The target is a phycobilisome protein: MSGQPDIRMYDAIIREVTDGIYEAYPELLDKYGESGKRKCIEDNEHHCRYLETSLALKDDKVFTDYALWLNNLLQQRGMSADHVIDNFERIAAAAQGRMPEEKQIRVAELLQSAIRSLRGDDQQSP

The starting nanobody, numbered sequentially along its chain: QVQLQESGGGLVQAGGSLKLSCTASGLGSRPKVAGWFRQIARKKREFVASISRDGSRINYLDSVKGRFIISRDDAKNTLYLQMNSLKPEDTAVYYCAALGISPTPSSPTLELYWGQGTQVTVSS

Folding the sequences together gives this model.
Amino acid sequence: MSGQPDIRMYDAIIREVTDGIYEAYPELLDKYGESGKRKCIEDNEHHCRYLETSLALKDDKVFTDYALWLNNLLQQRGMSADHVIDNFERIAAAAQGRMPEEKQIRVAELLQSAIRSLRGDDQQSP
Amino acid sequence: QVQLQESGGGLVQAGGSLKLSCTASGLGSRPKVAGWFRQIARKKREFVASISRDGSRINYLDSVKGRFIISRDDAKNTLYLQMNSLKPEDTAVYYCAALGISPTPSSPTLELYWGQGTQVTVSS
């Protein structure tokens, strides 16, 4: 038996994050159209799925390894980590008031840990 | 196909011990994280314990720390949960879980595998 984690609790978070990104970077709609916005939603579904899995298993490295993999992929495409960092910061902000306080704190801590890795604080791992 | 099979559940008096086993088949590589969850009737599954592939990261639900021990035997492809000092509130269906991640570097996908569950009943 297998399945992906249920992330329906993240639906409002993903909408707010996607809307905020396109408000801050309106040129993305001109450049990539509605399919680009759908891709942004799908990317955030992946972020939230890894985030929820890491929280469920109580193993932070599940998410922080994902963040490093994502950064490496974006660097190969000539993109900086700044957009990933902005995205993760938006998830943390959108989570406030949308989940129990204990979980919200854990989500914020995990996202901040991933952001530190993306800024190169832990880039010399192992 | 990937299959996880729990065993070792049963009826035990409070203060007693049980050891659960979870044998995996069909996994191409060892899971990134493996663990135990439990479901009390009509409640959502709750985390009990997890162990990373290399054993360097082990986590427990606070209420079971010091009483439960997660371990694995790589030669037998088996995950264990030693449950000591059992309490009636530990009564639940126990599930093992294994996190697999697709090996493709361009689009790694999560696959969380679950066993069928084994009943643990702790009587007073």

All structures and binding changes below are computational predictions, not experimental observations.

## Round 1: Arg57Ser and Ser106Arg

The binder's Arg57, in CDR2, forms a salt bridge with target Asp59 and lies against the like-charged Lys61. Ser106, in CDR3, has no steady contact. With Arg57Ser and Ser106Arg, the binder is predicted to hold the target far less firmly, so the starting design stays. No reliable pose emerges. Losing the salt bridge is a plausible cause, although the two mutations cannot be separated.

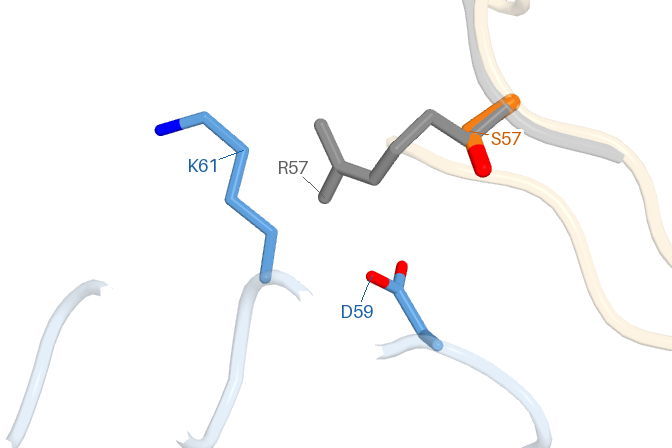
Arg57Ser is overlaid on the earlier pose, with the old side chain gray, the new one orange, and target Asp59 and Lys61 blue. The close-ups each come from a single predicted structure, whose polar contacts are dashed; the text goes by what most predictions agree on, which may be fewer bonds.

## Round 2: Ile101Leu and Leu112His

In CDR3, Ile101 grazes target Tyr50, and Leu112 shares a backbone hydrogen bond with target Gly3. With Ile101Leu and Leu112His, this binder is expected to grip far worse, and both are discarded. The variant cannot be placed confidently. Histidine could make the same backbone bond, so altered side-chain shape or polarity at either position may be responsible.

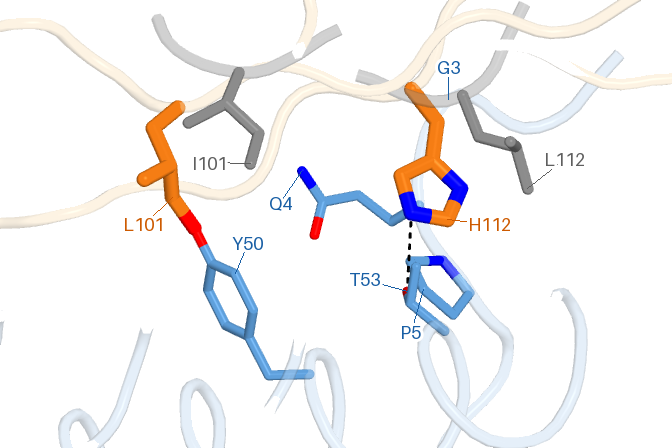
Leu112His and Ile101Leu appear with target Gly3, Pro5, Tyr50 and Thr53.

## Round 3: Thr104Ser and Glu111Asn

The binder's CDR3 is altered by Thr104Ser, at a position without steady contact, and Glu111Asn, at one that brushes target Gly3. Its predicted grip is thereby tightened, and this becomes the best design so far. Ser104 lightly touches target Trp69, while Asn111 still brushes Gly3. Such faint contacts do not explain the gain.

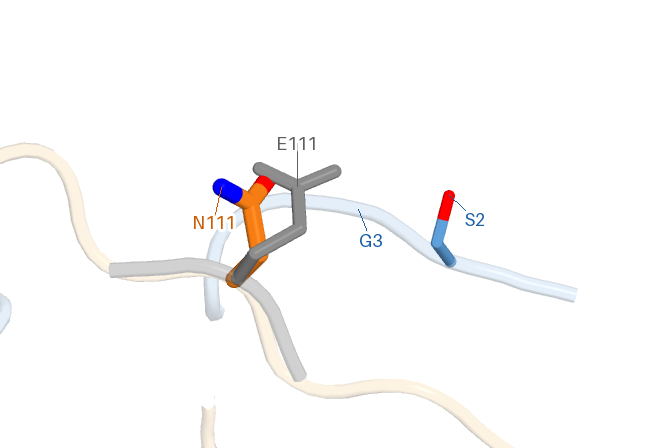
Glu111Asn is shown beside target Ser2 and Gly3.

## Round 4: Val33Pro and Ser50Asn

Val33, in CDR1, rests against target Leu57 and Asp59, while Ser50, in CDR2, hydrogen-bonds to that leucine's backbone. Against the target, Val33Pro and Ser50Asn make for a far worse predicted binder than the best design so far. The pose becomes uncertain. Proline may distort CDR1, or the longer asparagine may not fit where serine does.

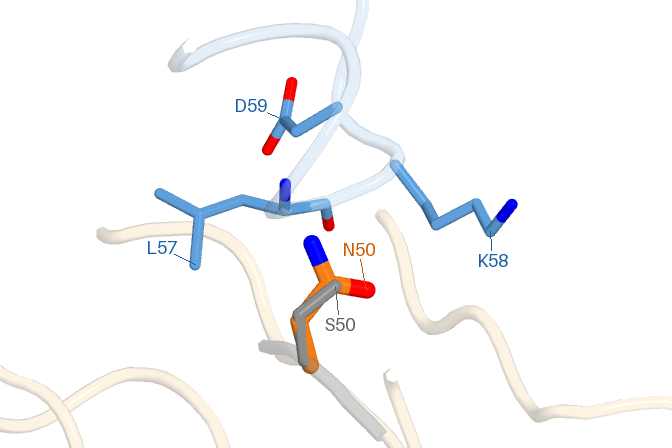
Ser50Asn is overlaid on the earlier pose near target Leu57, Lys58 and Asp59.

## Round 5: Asn59Phe and Ser104Lys

Asn59, in CDR2, lies against target Lys58 and hydrogen-bonds to its backbone; the binder's Ser104 skims target Trp69. For Asn59Phe with Ser104Lys, the computed binding outlook is negative, and neither is kept. Phe59 meets target Lys58 and Asp59 but cannot form the hydrogen bond. Lys104 finds no steady partner, and the binder's Val33 loses target Asp59. The added packing probably fails to repay these losses.

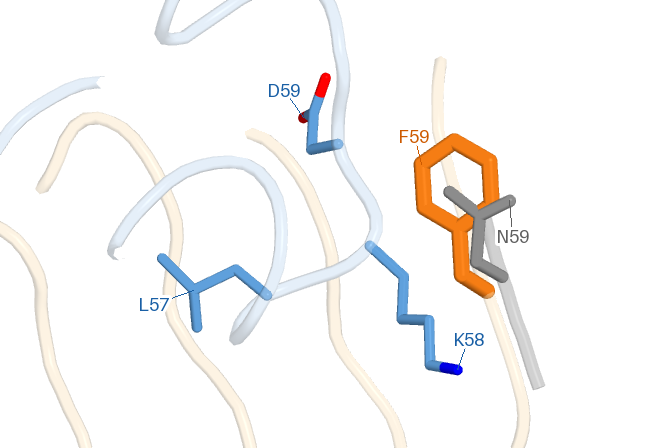
Asn59Phe is shown with target Leu57, Lys58 and Asp59.

## Round 6: Ser50Gln and Asn59Arg

The binder's Ser50 and Asn59 hydrogen-bond to the backbone of target Leu57 and Lys58, respectively. The Ser50Gln and Asn59Arg variant is predicted to be far less able to bind, and is set aside. It adopts no dependable pose. Hydrogen bonds to a backbone demand precise reach, and these longer side chains may overshoot.

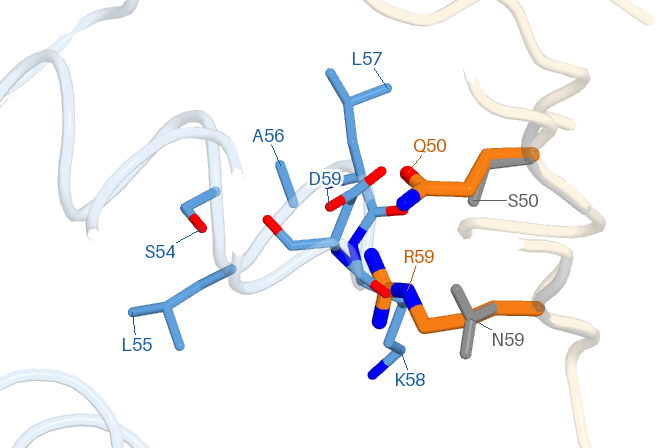
Ser50Gln and Asn59Arg are overlaid on the earlier pose along target Ser54 through Asp59.

## Round 7: Lys32Ser and Pro105Tyr

Lys32, in CDR1, touches target Val62 and forms a salt bridge with Asp65; Pro105, in CDR3, just reaches target Leu73. With Lys32Ser and Pro105Tyr, the modelled binder holds the target less firmly than the best design so far. Neither new residue makes steady contact, although framework Phe37 gains target Ala56. The missing salt bridge is the likeliest cost.

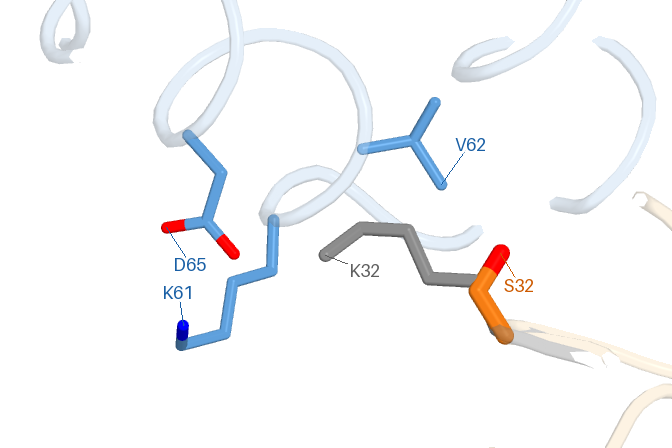
Lys32Ser appears with target Lys61, Val62 and Asp65.

## Round 8: Asn59Tyr and Leu99Tyr

The binder's Asn59 bonds to the backbone of target Lys58, and Leu99, in CDR3, nestles among target Thr53, Leu57 and Val62. With Asn59Tyr and Leu99Tyr, this binder is predicted to grip far worse, and both are dropped.

Tyr59 lies against target Lys58 and Asp59 without the hydrogen bond. Tyr99 keeps the leucine's partners and adds target Tyr50, and framework Phe37 reaches target Ala56. However, the binder's Lys32 loses both target Val62 and its salt bridge to Asp65. The bulky rings may shift the binder, gaining contact at the expense of polar bonds.

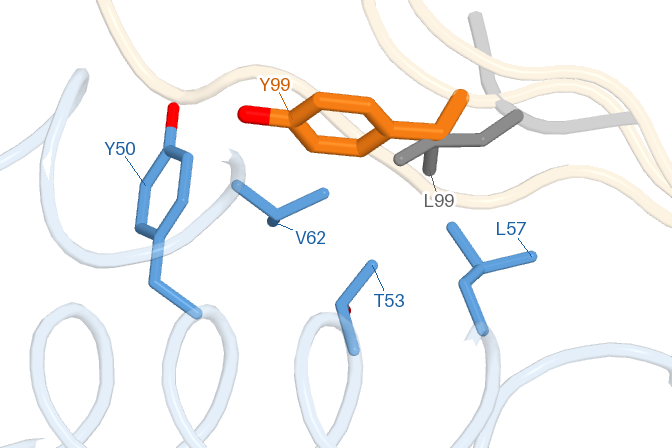
Leu99Tyr is shown among target Tyr50, Thr53, Leu57 and Val62.

## Round 9: Leu110Phe and Tyr113His

In CDR3, Leu110 sits against Arg49, Tyr50 and Thr53 of a target helix, and Tyr113 against target Ser2. The binder is altered by Leu110Phe and Tyr113His. Its computed grip is thereby loosened, so neither is retained.

Phe110 keeps only Arg49, and His113 scarcely reaches Ser2. Elsewhere, the binder's Phe37 gains target Ala56, but its Lys32 and Val33 lose target Val62 and Asp59, respectively. A rigid phenyl ring may follow this helix less well than leucine does.

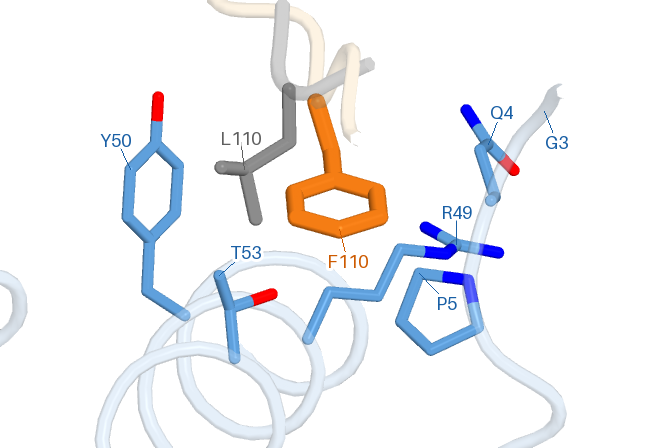
Leu110Phe appears with target Pro5, Arg49, Tyr50 and Thr53.

## Round 10: Leu112Ile and Tyr113Phe

The binder's Leu112 pairs its backbone with target Gly3, and its Tyr113 leans on target Ser2. Against the target, Leu112Ile and Tyr113Phe are expected to make for a worse binder than the best design so far. Both interactions survive, so the contacts leave the decline unexplained. Even conservative mutations can carry a cost.

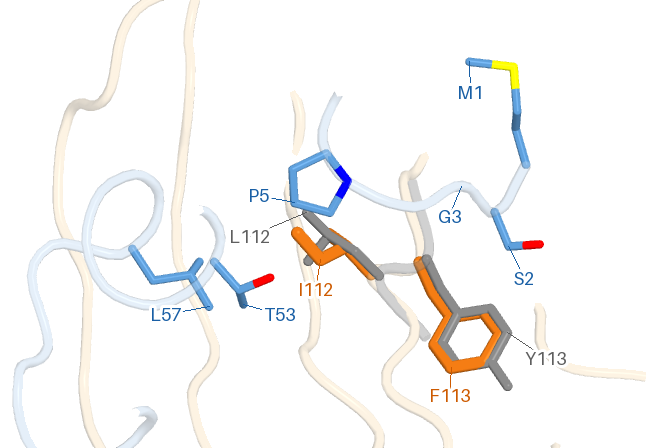
Leu112Ile and Tyr113Phe are shown with target Ser2, Gly3, Thr53 and Leu57.

## Round 11: Pro105Thr and Leu110Tyr

The binder's Pro105 grazes target Leu73, while its Leu110 contacts target Arg49, Tyr50 and Thr53. For Pro105Thr with Leu110Tyr, the predicted binding outlook is roughly neutral, and the best design so far stands.

Thr105 has no steady contact. Tyr110 keeps only Tyr50, adding a hydrogen bond to it through its own backbone. The binder's Asn111 now hydrogen-bonds to target Gln4 and its Leu112 meets target Leu57, while its Lys32 loses target Val62. Gains and losses appear to cancel.

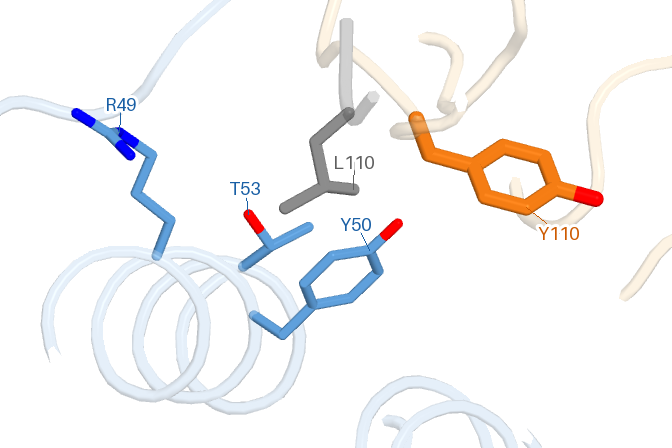
Leu110Tyr is shown beside target Arg49, Tyr50 and Thr53.

## Round 12: Val33Ser and Arg57Tyr

The binder's Val33 touches target Leu57 and Asp59, and its Arg57 forms a salt bridge with that aspartate beside target Lys61. The Val33Ser and Arg57Tyr variant is expected to be far less able to bind, and is rejected. No trustworthy pose results. Removing nonpolar packing and a charge pair together probably undermines the hold on this target loop.

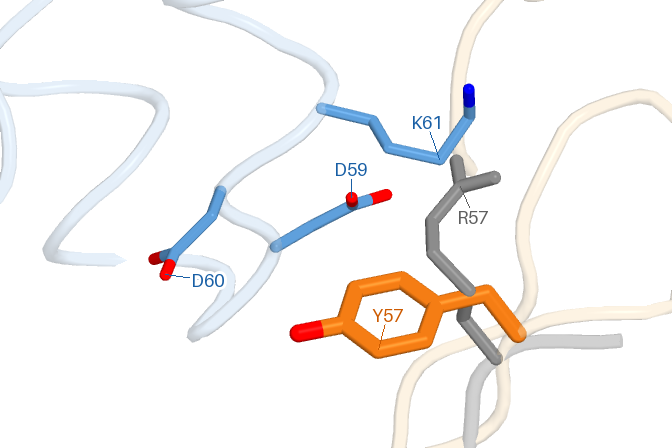
Arg57Tyr appears with target Asp59, Asp60 and Lys61.

## Round 13: Ile101Asn and Pro103Leu

In CDR3, Ile101 only brushes target Tyr50, and Pro103 has no steady contact. With Ile101Asn and Pro103Leu, the binder is predicted to hold the target more firmly, and both join the best design so far.

Asn101 has no lasting partner, but Leu103 settles against target Tyr50, Tyr66 and Trp69. The backbone of the binder's Ser104 now hydrogen-bonds to that tryptophan. The binder's Phe37 and Pro108 gain target Ala56 and His46, respectively, while its Leu110 loses target Arg49. Covering an aromatic patch with leucine plausibly drives the gain, and removing proline may let the loop adjust, although neither mutation is tested alone.

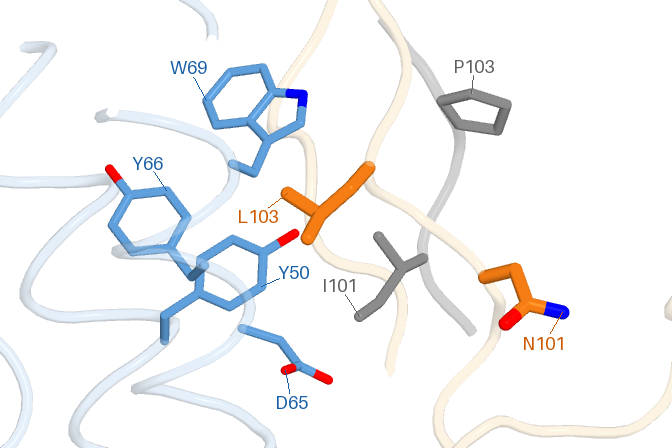
Pro103Leu and Ile101Asn appear with target Tyr50, Asp65, Tyr66 and Trp69, the old binder overlaid on the new pose.

## Round 14: Ser102Arg and Pro105Ser

In CDR3, Ser102 lightly touches target Tyr50, and Pro105 skims target Trp69 and Leu73. With Ser102Arg and Pro105Ser, this binder is computed to grip about as well as the best design so far, and neither is adopted. Arg102 makes no steady contact, while Ser105 keeps the proline's faint ones. Both positions seem peripheral.

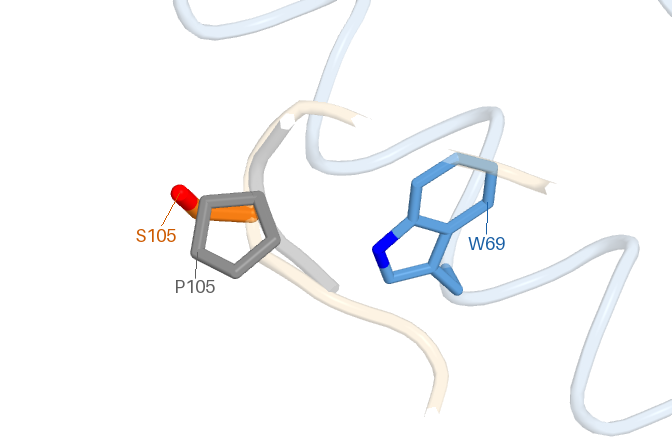
Pro105Ser is shown near target Trp69.

## Round 15: Arg30Thr and Ser102Arg

Arg30, in CDR1, has no steady contact, and the binder's Ser102 grazes target Tyr50. The binder is altered by Arg30Thr and Ser102Arg. Its predicted grip is thereby kept much as it was, and neither is carried forward. Neither new side chain engages the target steadily, which probably explains the tolerance.

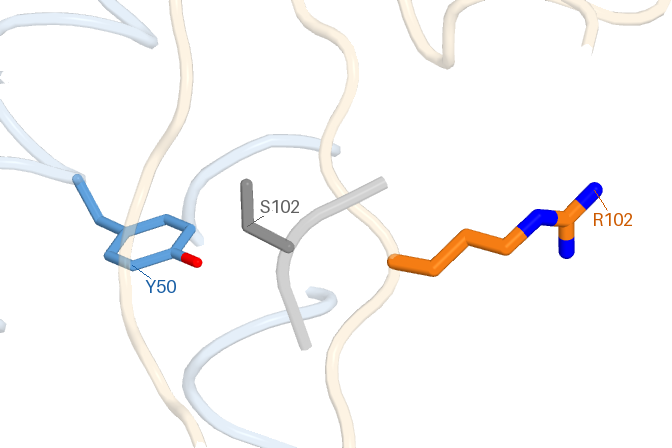
Ser102Arg is shown near target Tyr50.

## What the target wants from a binder

The best design overall carries Ile101Asn, Pro103Leu, Thr104Ser and Glu111Asn. It is predicted to bind far better than the starting nanobody, through a confidently modelled interface.

Its sequence is: QVQLQESGGGLVQAGGSLKLSCTASGLGSRPKVAGWFRQIARKKREFVASISRDGSRINYLDSVKGRFIISRDDAKNTLYLQMNSLKPEDTAVYYCAALGNSLSPSSPTLNLYWGQGTQVTVSS

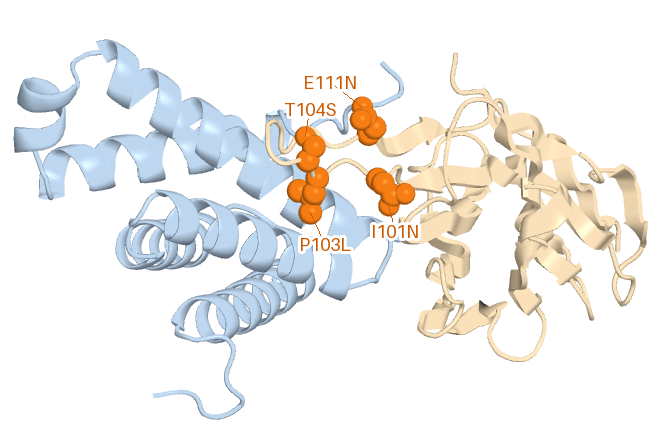
The final complex shows the target in pale blue, the binder in pale orange, and side chains that differ from the start as orange spheres.

The predictions favor moderately sized nonpolar side chains on two target patches. The binder's Val33 and Leu99, helped by framework Phe37 and Phe47, surround target Leu57. Its Leu103, Pro108 and Leu110 cover the aromatic surface of target Tyr50, Tyr66 and Trp69.

Around this packing, they favor accurately placed polar groups. The binder's positive Lys32 and Arg57 pair with target Asp65 and Asp59, and its short Ser50 and Asn59 bond to the target backbone at Leu57 and Lys58. The CDR3 backbone adds hydrogen bonds to target Gly3, Gln4, Tyr50 and Trp69.

Because the mutations come in pairs, advice on single positions remains an inference. Binder positions 30, 102 and 105 appear tolerant. The predictions argue against removing either salt bridge, enlarging binder residues 50, 59 or 99, or replacing its Val33 or Leu112, and they show no advantage for an aromatic ring at position 110.